The surface covered by this nanobody is formed mainly by a stretch of helix and the loop that follows it, where small aliphatic side chains, prolines and exposed backbone lie among arginines and a histidine. It belongs to the target, ribose-5-phosphate isomerase A from Sphingomonadaceae.

Target sequence: MVECLHDPGTIAALKRAAADAAIARVEDGMLVGLGTGTTVSFLIAGLGRRVTAGLRIEIVATSHATVRQAAAAGLPIRPFNSLASVDLAIDGADELDVQLRAIKGHGGAMLREKIVAAAAAHMVAIIDASKEVVTLGRGVLPVETLPFAATFVAHRVEALGASVSMRMAGNVPYRTDQNNIVLDCGFGALADPEGLASALSAIPGVLGHGLFLDEIDAAFVGRRDGVAHLIRAAQGVIL

Starting nanobody: EVQLVESGGGVVQPGGSLRLSCVASRITKDYTVWAWYRQTPGNQRDWLATIIEEDGQFYADSVKGRFTVSRDNAKNTVYLQMNSLRPEDTALYYCRDNRDNYWGQGTLVTVSS

Structure prediction before any mutation:
Amino acid sequence: MVECLHDPGTIAALKRAAADAAIARVEDGMLVGLGTGTTVSFLIAGLGRRVTAGLRIEIVATSHATVRQAAAAGLPIRPFNSLASVDLAIDGADELDVQLRAIKGHGGAMLREKIVAAAAAHMVAIIDASKEVVTLGRGVLPVETLPFAATFVAHRVEALGASVSMRMAGNVPYRTDQNNIVLDCGFGALADPEGLASALSAIPGVLGHGLFLDEIDAAFVGRRDGVAHLIRAAQGVIL
Amino acid sequence: EVQLVESGGGVVQPGGSLRLSCVASRITKDYTVWAWYRQTPGNQRDWLATIIEEDGQFYADSVKGRFTVSRDNAKNTVYLQMNSLRPEDTALYYCRDNRDNYWGQGTLVTVSS
């Protein structure tokens, strides 16, 4: 038997299944915000095929990487700077809990991703099952900071209880599309994500962080037994 | 209705240069995203370059370093400067704005040796 790098249960297959479910929710005339990352790459390819087949949409990209992918797929791109809203945003996540709270930012695009998610009438996450967590904080929490403030912010975040490392691209600091620094912060399991988000936002020089606590309305989760459709449970709202 | 008119195609030897132009029939707003694509017979259109006012220029790997996209908002014109042309660059070249179904008619570039 040949060892298959991609069988139906592989991470790639689960990402594709989640993306396919979200593609089905895109309708003619929509303005669609597109996230960044490998799961979003499947979404972009699939939307490209639908546009070739006659679907009429415009997209807003959350990163330079998404601009390149969307352009290559033939998707019509609209700049966000003159827009107040989008109809639908679709994006991945690094972690997602049962309340649809997420950690994002491994791809380095979290600031634009959060802006577009907040502008969306409806925000949908697409993940594979490996991203499901009981408690947020399994991995690092990214924080985007002005370069001017990078050491100061790192010290303040350490005082909140994290191990902090500056994200690197080879031998130089990684720079976001806005030319900012990313700090990767290890807090461990987050007992109070809302309190942490508030504390991070209060530090001068922090432009954004990877906690998406209120933005995600629904998720498609690619699991080995099929795609789950999760809807934000009512600690406020039942859909 | 916006019409896009490409021009500047022609026959050139390998290693040569051409500058393509794309003119819109009406002035479009600054939020327009412009792109260049090319197509060979029997194939899908290949993306080459995109220009977005606030994010700059983006290129496919196959043309990066040889092609440059630019725009002149006063003339409502987008350019594609093509240098170091190769026989495989022979194609019909299209421009596109960010609205659905707004493709130019194309301009033919032939790189013959």

However reasonable they look, all structures and binding effects here are computed, not measured. Residues are numbered sequentially along each chain, not by an antibody scheme. Each step makes one mutation in the incumbent, the best design so far.

## Step 1: N98M

What happens when methionine replaces the polar Asn98 in the binder's CDR3? Predicted affinity increases, and N98M joins the incumbent. The asparagine only grazes the target's Glu58, Pro76, Ile77 and Arg78. Met98 rests against the target's Ala71 and Ile77, and its backbone hydrogen-bonds to that of Ile77. A flexible, nonpolar side chain probably suits this hydrophobic patch better than an amide. The gain comes even though the binder's Arg99 now lies close to another positive charge, the target's Arg78.

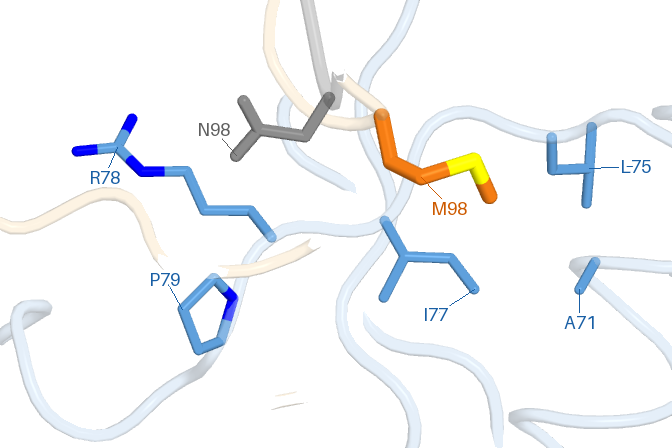
N98M is shown with the old side chain in gray, the new one in orange, and target residues including Ala71, Ile77 and Arg78 in blue. Here and below, any dashes link polar atoms that lie close in one sampled model; only those that persist from model to model count as bonds in the text.

## Step 2: R96M

How does methionine fare at Arg96, also in CDR3? R96M is predicted to destabilize the complex severely, so the incumbent stays. Arg96 donates a hydrogen bond to the backbone of the target's Gly74, in the loop just past the helix, whereas the mutant cannot be placed reliably on the target. Methionine's side chain has no donor, which may explain the loss.

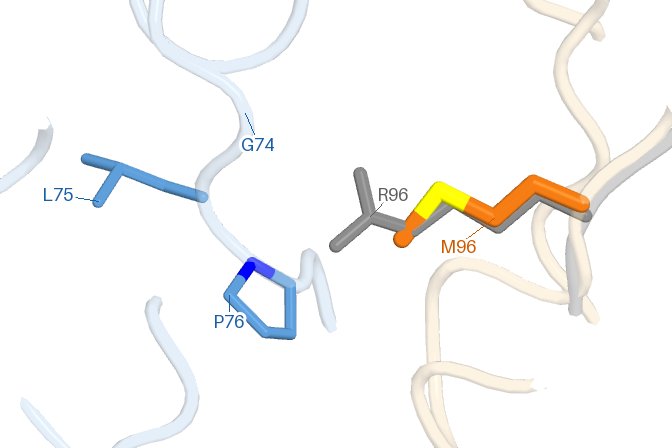
R96M is shown beside the target's Gly74, Leu75 and Pro76.

## Step 3: F58Y

What does adding a hydroxyl to Phe58 in CDR2 do? F58Y is a far poorer predicted binder and is set aside. The phenylalanine lies against His64, Val67 and Arg68 on the target's helix, but with tyrosine no dependable binding arrangement emerges. Perhaps the hydroxyl lacks room, or would be buried without a partner.

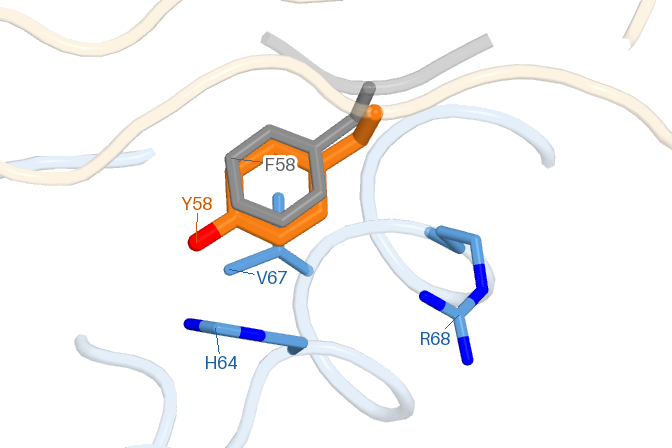
F58Y appears with the target's His64, Val67 and Arg68.

## Step 4: G56T

And if Gly56 in CDR2 becomes threonine? G56T is computed to be strongly unfavorable, and glycine remains. Gly56 has no lasting contact with the target, and the mutant's placement is uncertain, so contacts do not explain the result. One possibility is that the loop needs a backbone shape that is easy for glycine and difficult for a branched residue.

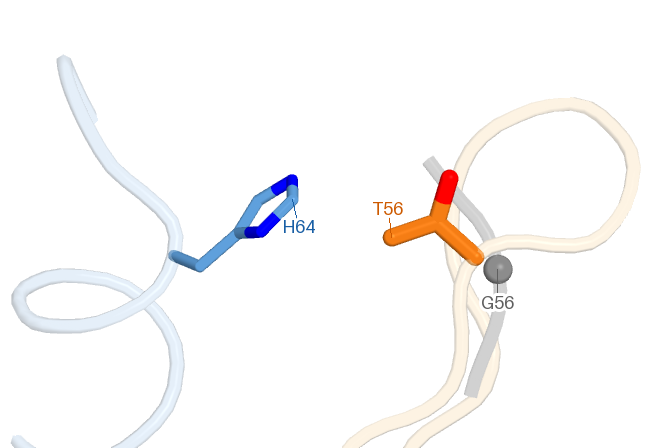
G56T is shown with the target's His64.

## Step 5: R99T

What comes of exchanging Arg99 in CDR3 for threonine? R99T is predicted to stabilize the complex, and the incumbent becomes N98M+R99T. Arg99 leans on the target's Arg78, bringing like charges together. Thr99 still touches Arg78 but carries no charge. A small, neutral side chain plausibly keeps the useful contact while removing the repulsion.

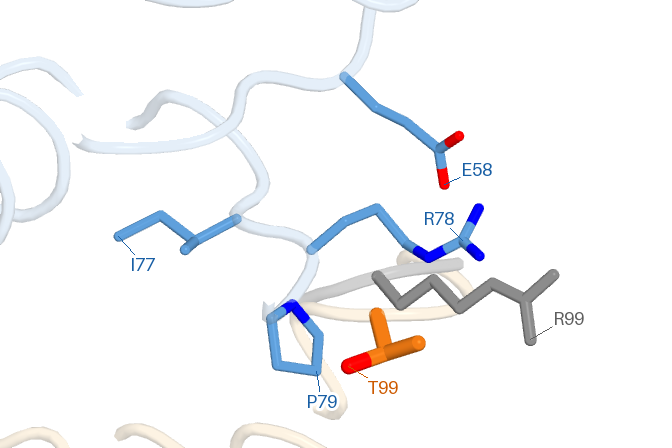
R99T is drawn with the target's Glu58, Ile77, Arg78 and Pro79.

## Step 6: I52E

How does the complex respond to glutamate in place of Ile52 in CDR2? Predicted affinity decreases sharply, and I52E is dropped. Isoleucine meets the target's Val67 in a hydrophobic contact, while the glutamate variant finds no well-defined position. A carboxylate here would probably give up its surrounding water and receive little in return from a valine.

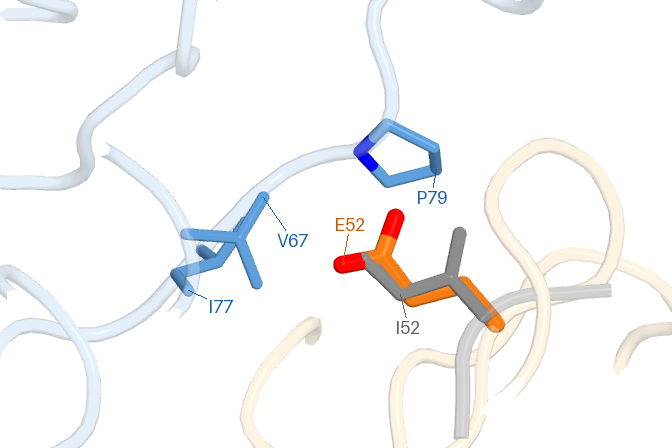
I52E is laid onto the earlier design's pose, near the target's Val67, Ile77 and Pro79.

## Step 7: V33Y

What if Val33 in CDR1 grows into a tyrosine? V33Y is computed to be highly unfavorable, leaving the incumbent unchanged. Valine nestles against Ile77 and Pro79 in the target's loop. The model gives no trustworthy complex for the mutant, and a reasonable inference is that the ring is too large for the space that valine fills.

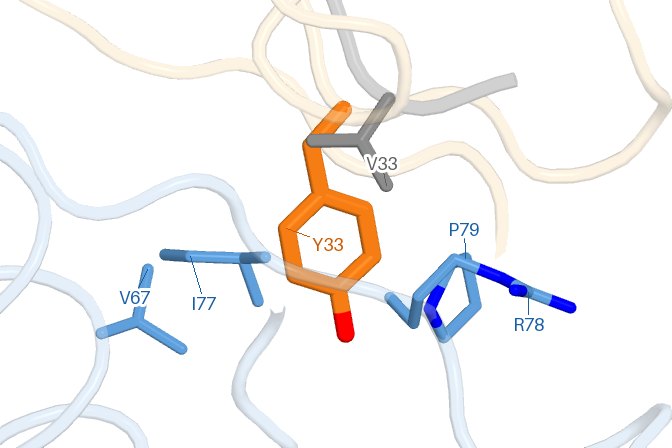
V33Y appears beside the target's Val67, Ile77, Arg78 and Pro79.

## Step 8: T99E

What does a negative charge do at the binder's position 99? T99E is a much poorer predicted binder, so threonine is kept. Thr99 sits against the target's Arg78, and one might expect glutamate to form a salt bridge there, yet the mutant has no convincing bound arrangement. The contacts do not explain this. Evidently, a predicted gain from removing a like charge does not guarantee another from adding the opposite one.

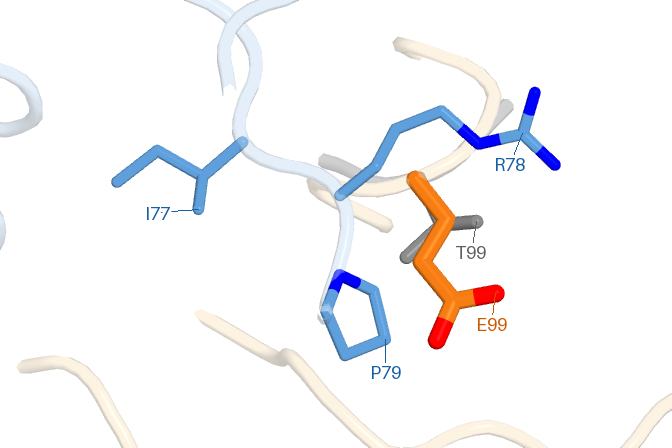
T99E is shown with the target's Ile77, Arg78 and Pro79.

## Step 9: F58E

How does glutamate compare with the binder's Phe58? F58E is predicted to destabilize the complex greatly and is not carried forward. The ring covers the target's His64, Val67 and Arg68, and without it the nanobody's position becomes unreliable, despite the chance of pairing with Arg68. Taken with F58Y, this suggests that the site prefers a broad nonpolar face with no polar tip.

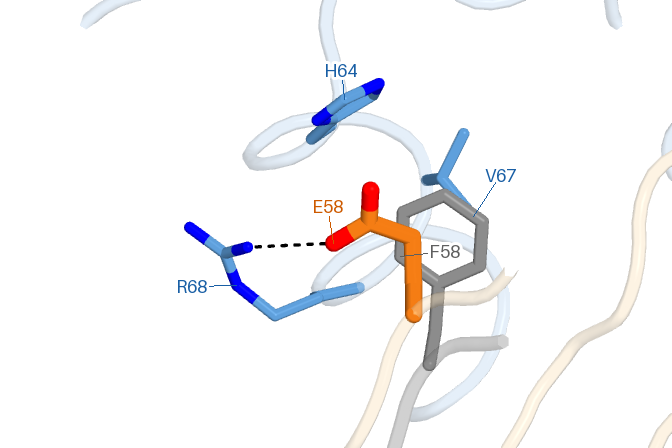
F58E is drawn next to the target's His64, Val67 and Arg68.

## Step 10: D55E

What follows from lengthening Asp55 in CDR2 to glutamate? Predicted affinity is essentially unchanged, and the incumbent keeps aspartate. Either acid hydrogen-bonds to the target's His64 and forms a salt bridge with its Arg112. The mutant loses the close packing of position 55 against His64, and that of the binder's Glu54 against the target's Asn81. Preserving the carboxylate's polar contacts seems to matter more than its exact reach.

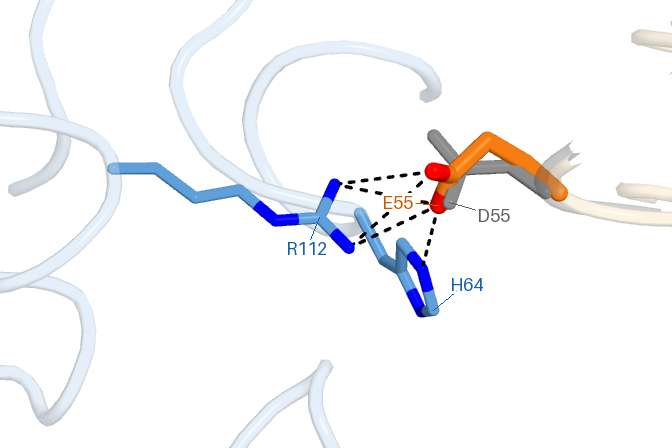
D55E is shown with the target's His64 and Arg112.

## Step 11: D55H

And what about histidine at the same position? D55H is computed to be very unfavorable, and Asp55 stays. In place of aspartate's links to the target's His64 and Arg112, there is no interface that can be read with confidence. Histidine is bulkier and mostly neutral, so it is unlikely to replace the salt bridge. Alongside D55E, this points to negative charge as the feature that counts.

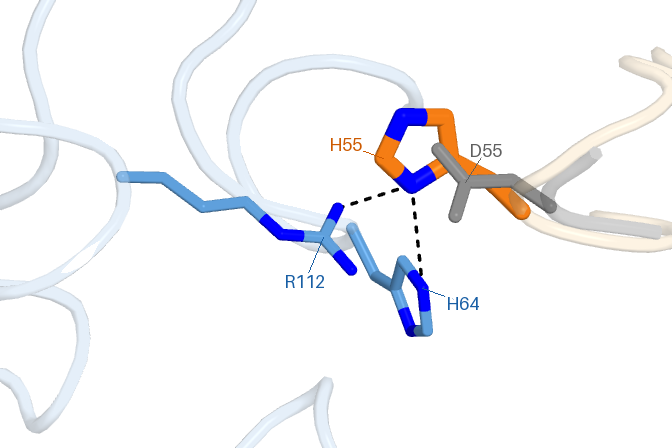
D55H appears near the target's His64 and Arg112.

## Step 12: V33M

How does methionine do in place of the binder's Val33? With V33M, predicted affinity decreases steeply, so valine is retained. Valine's fit against the target's Ile77 and Pro79 gives way to an uncertain placement. Methionine is hydrophobic too, but like tyrosine it reaches farther than valine, which suggests that this position needs a short side chain.

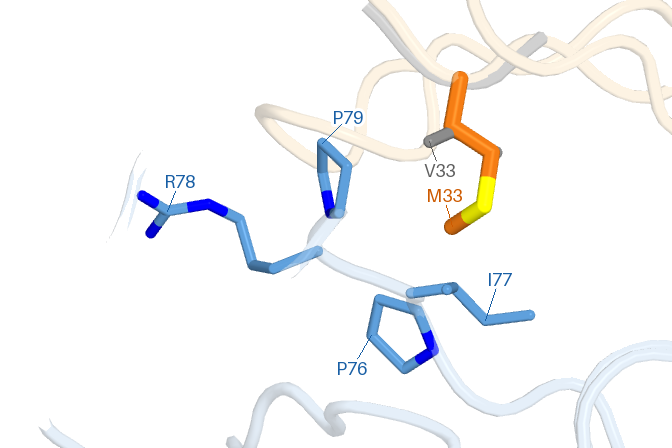
V33M is laid onto the earlier design's pose, with the target's Pro76, Ile77, Arg78 and Pro79.

## Step 13: I52F

What happens when the binder's Ile52 becomes aromatic? I52F makes a far poorer predicted binder and is discarded. Isoleucine rests on the target's Val67, whereas the phenylalanine variant has no settled place on the surface. Since both a charged residue and a larger hydrophobic one fare badly, shape probably matters here as well as nonpolar character.

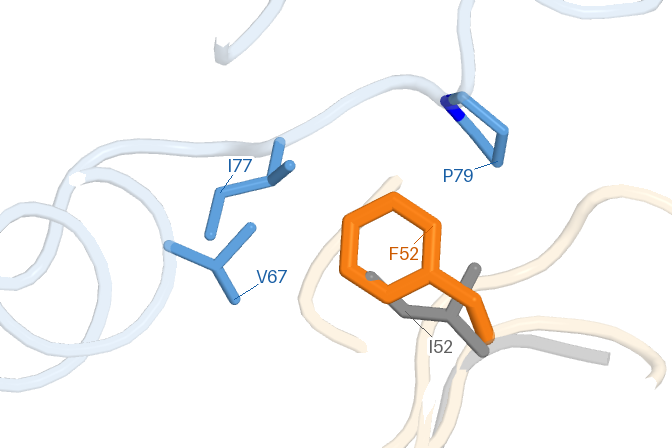
I52F is shown beside the target's Val67, Ile77 and Pro79.

## Step 14: R96F

What is the effect of phenylalanine at the binder's Arg96? R96F is predicted to destabilize the complex heavily, and the incumbent stands. The ring cannot reproduce arginine's hydrogen bond to the backbone of the target's Gly74, and the modelled complex is too uncertain to interpret. Together with R96M, this suggests that hydrophobic bulk is no substitute for a long polar donor.

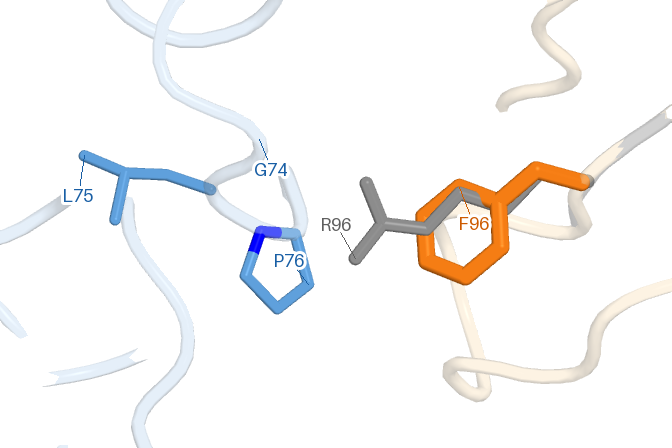
R96F is laid onto the earlier design's pose, near the target's Gly74, Leu75 and Pro76.

## What does this target want from a binder?

The best design overall is N98M+R99T, a better predicted binder than the starting nanobody, with an interface modelled at moderate confidence.

Final sequence: EVQLVESGGGVVQPGGSLRLSCVASRITKDYTVWAWYRQTPGNQRDWLATIIEEDGQFYADSVKGRFTVSRDNAKNTVYLQMNSLRPEDTALYYCRDMTDNYWGQGTLVTVSS

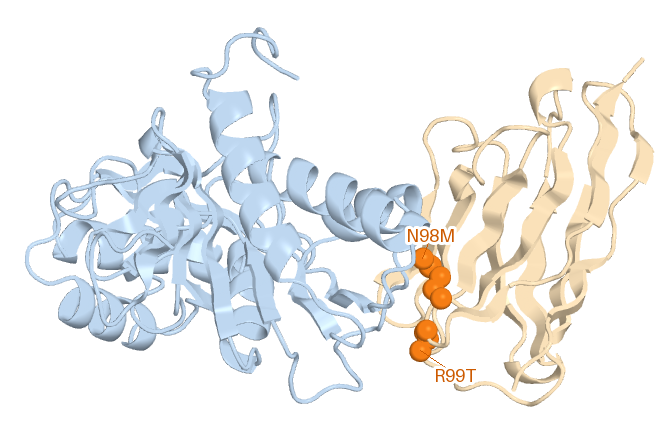
The whole final complex is shown with the target in pale blue, the binder in pale orange, and the side chains of N98M+R99T as orange spheres.

The predictions favor closely fitted nonpolar side chains on the binder: a small valine at 33 against the target's Ile77 and Pro79, isoleucine at 52 against Val67, phenylalanine at 58 along the helix, and methionine at 98 against Ala71 and Ile77. Around these, they favor an acid at 55 for the target's His64 and Arg112, arginine at 96 for the Gly74 backbone, and a neutral threonine at 99 beside Arg78.

Other binder positions contribute contacts but are untested. In the framework, Tyr37 hydrogen-bonds to the backbone of the target's Ala71, and Trp47 lies over its Arg68, Ala71 and Ala72. The binder's Tyr31, Glu54 and Asn101 touch the target's loop.

The predictions argue against enlarging binder positions 33 or 52, adding polarity at 52 or 58, replacing Gly56 with threonine, giving up the acid at 55 or the donor at 96, and placing either charge at 99. They favor keeping the snug contacts as they are, adding hydrophobic packing where the fit is loose, and meeting the target's Arg78 with an uncharged side chain.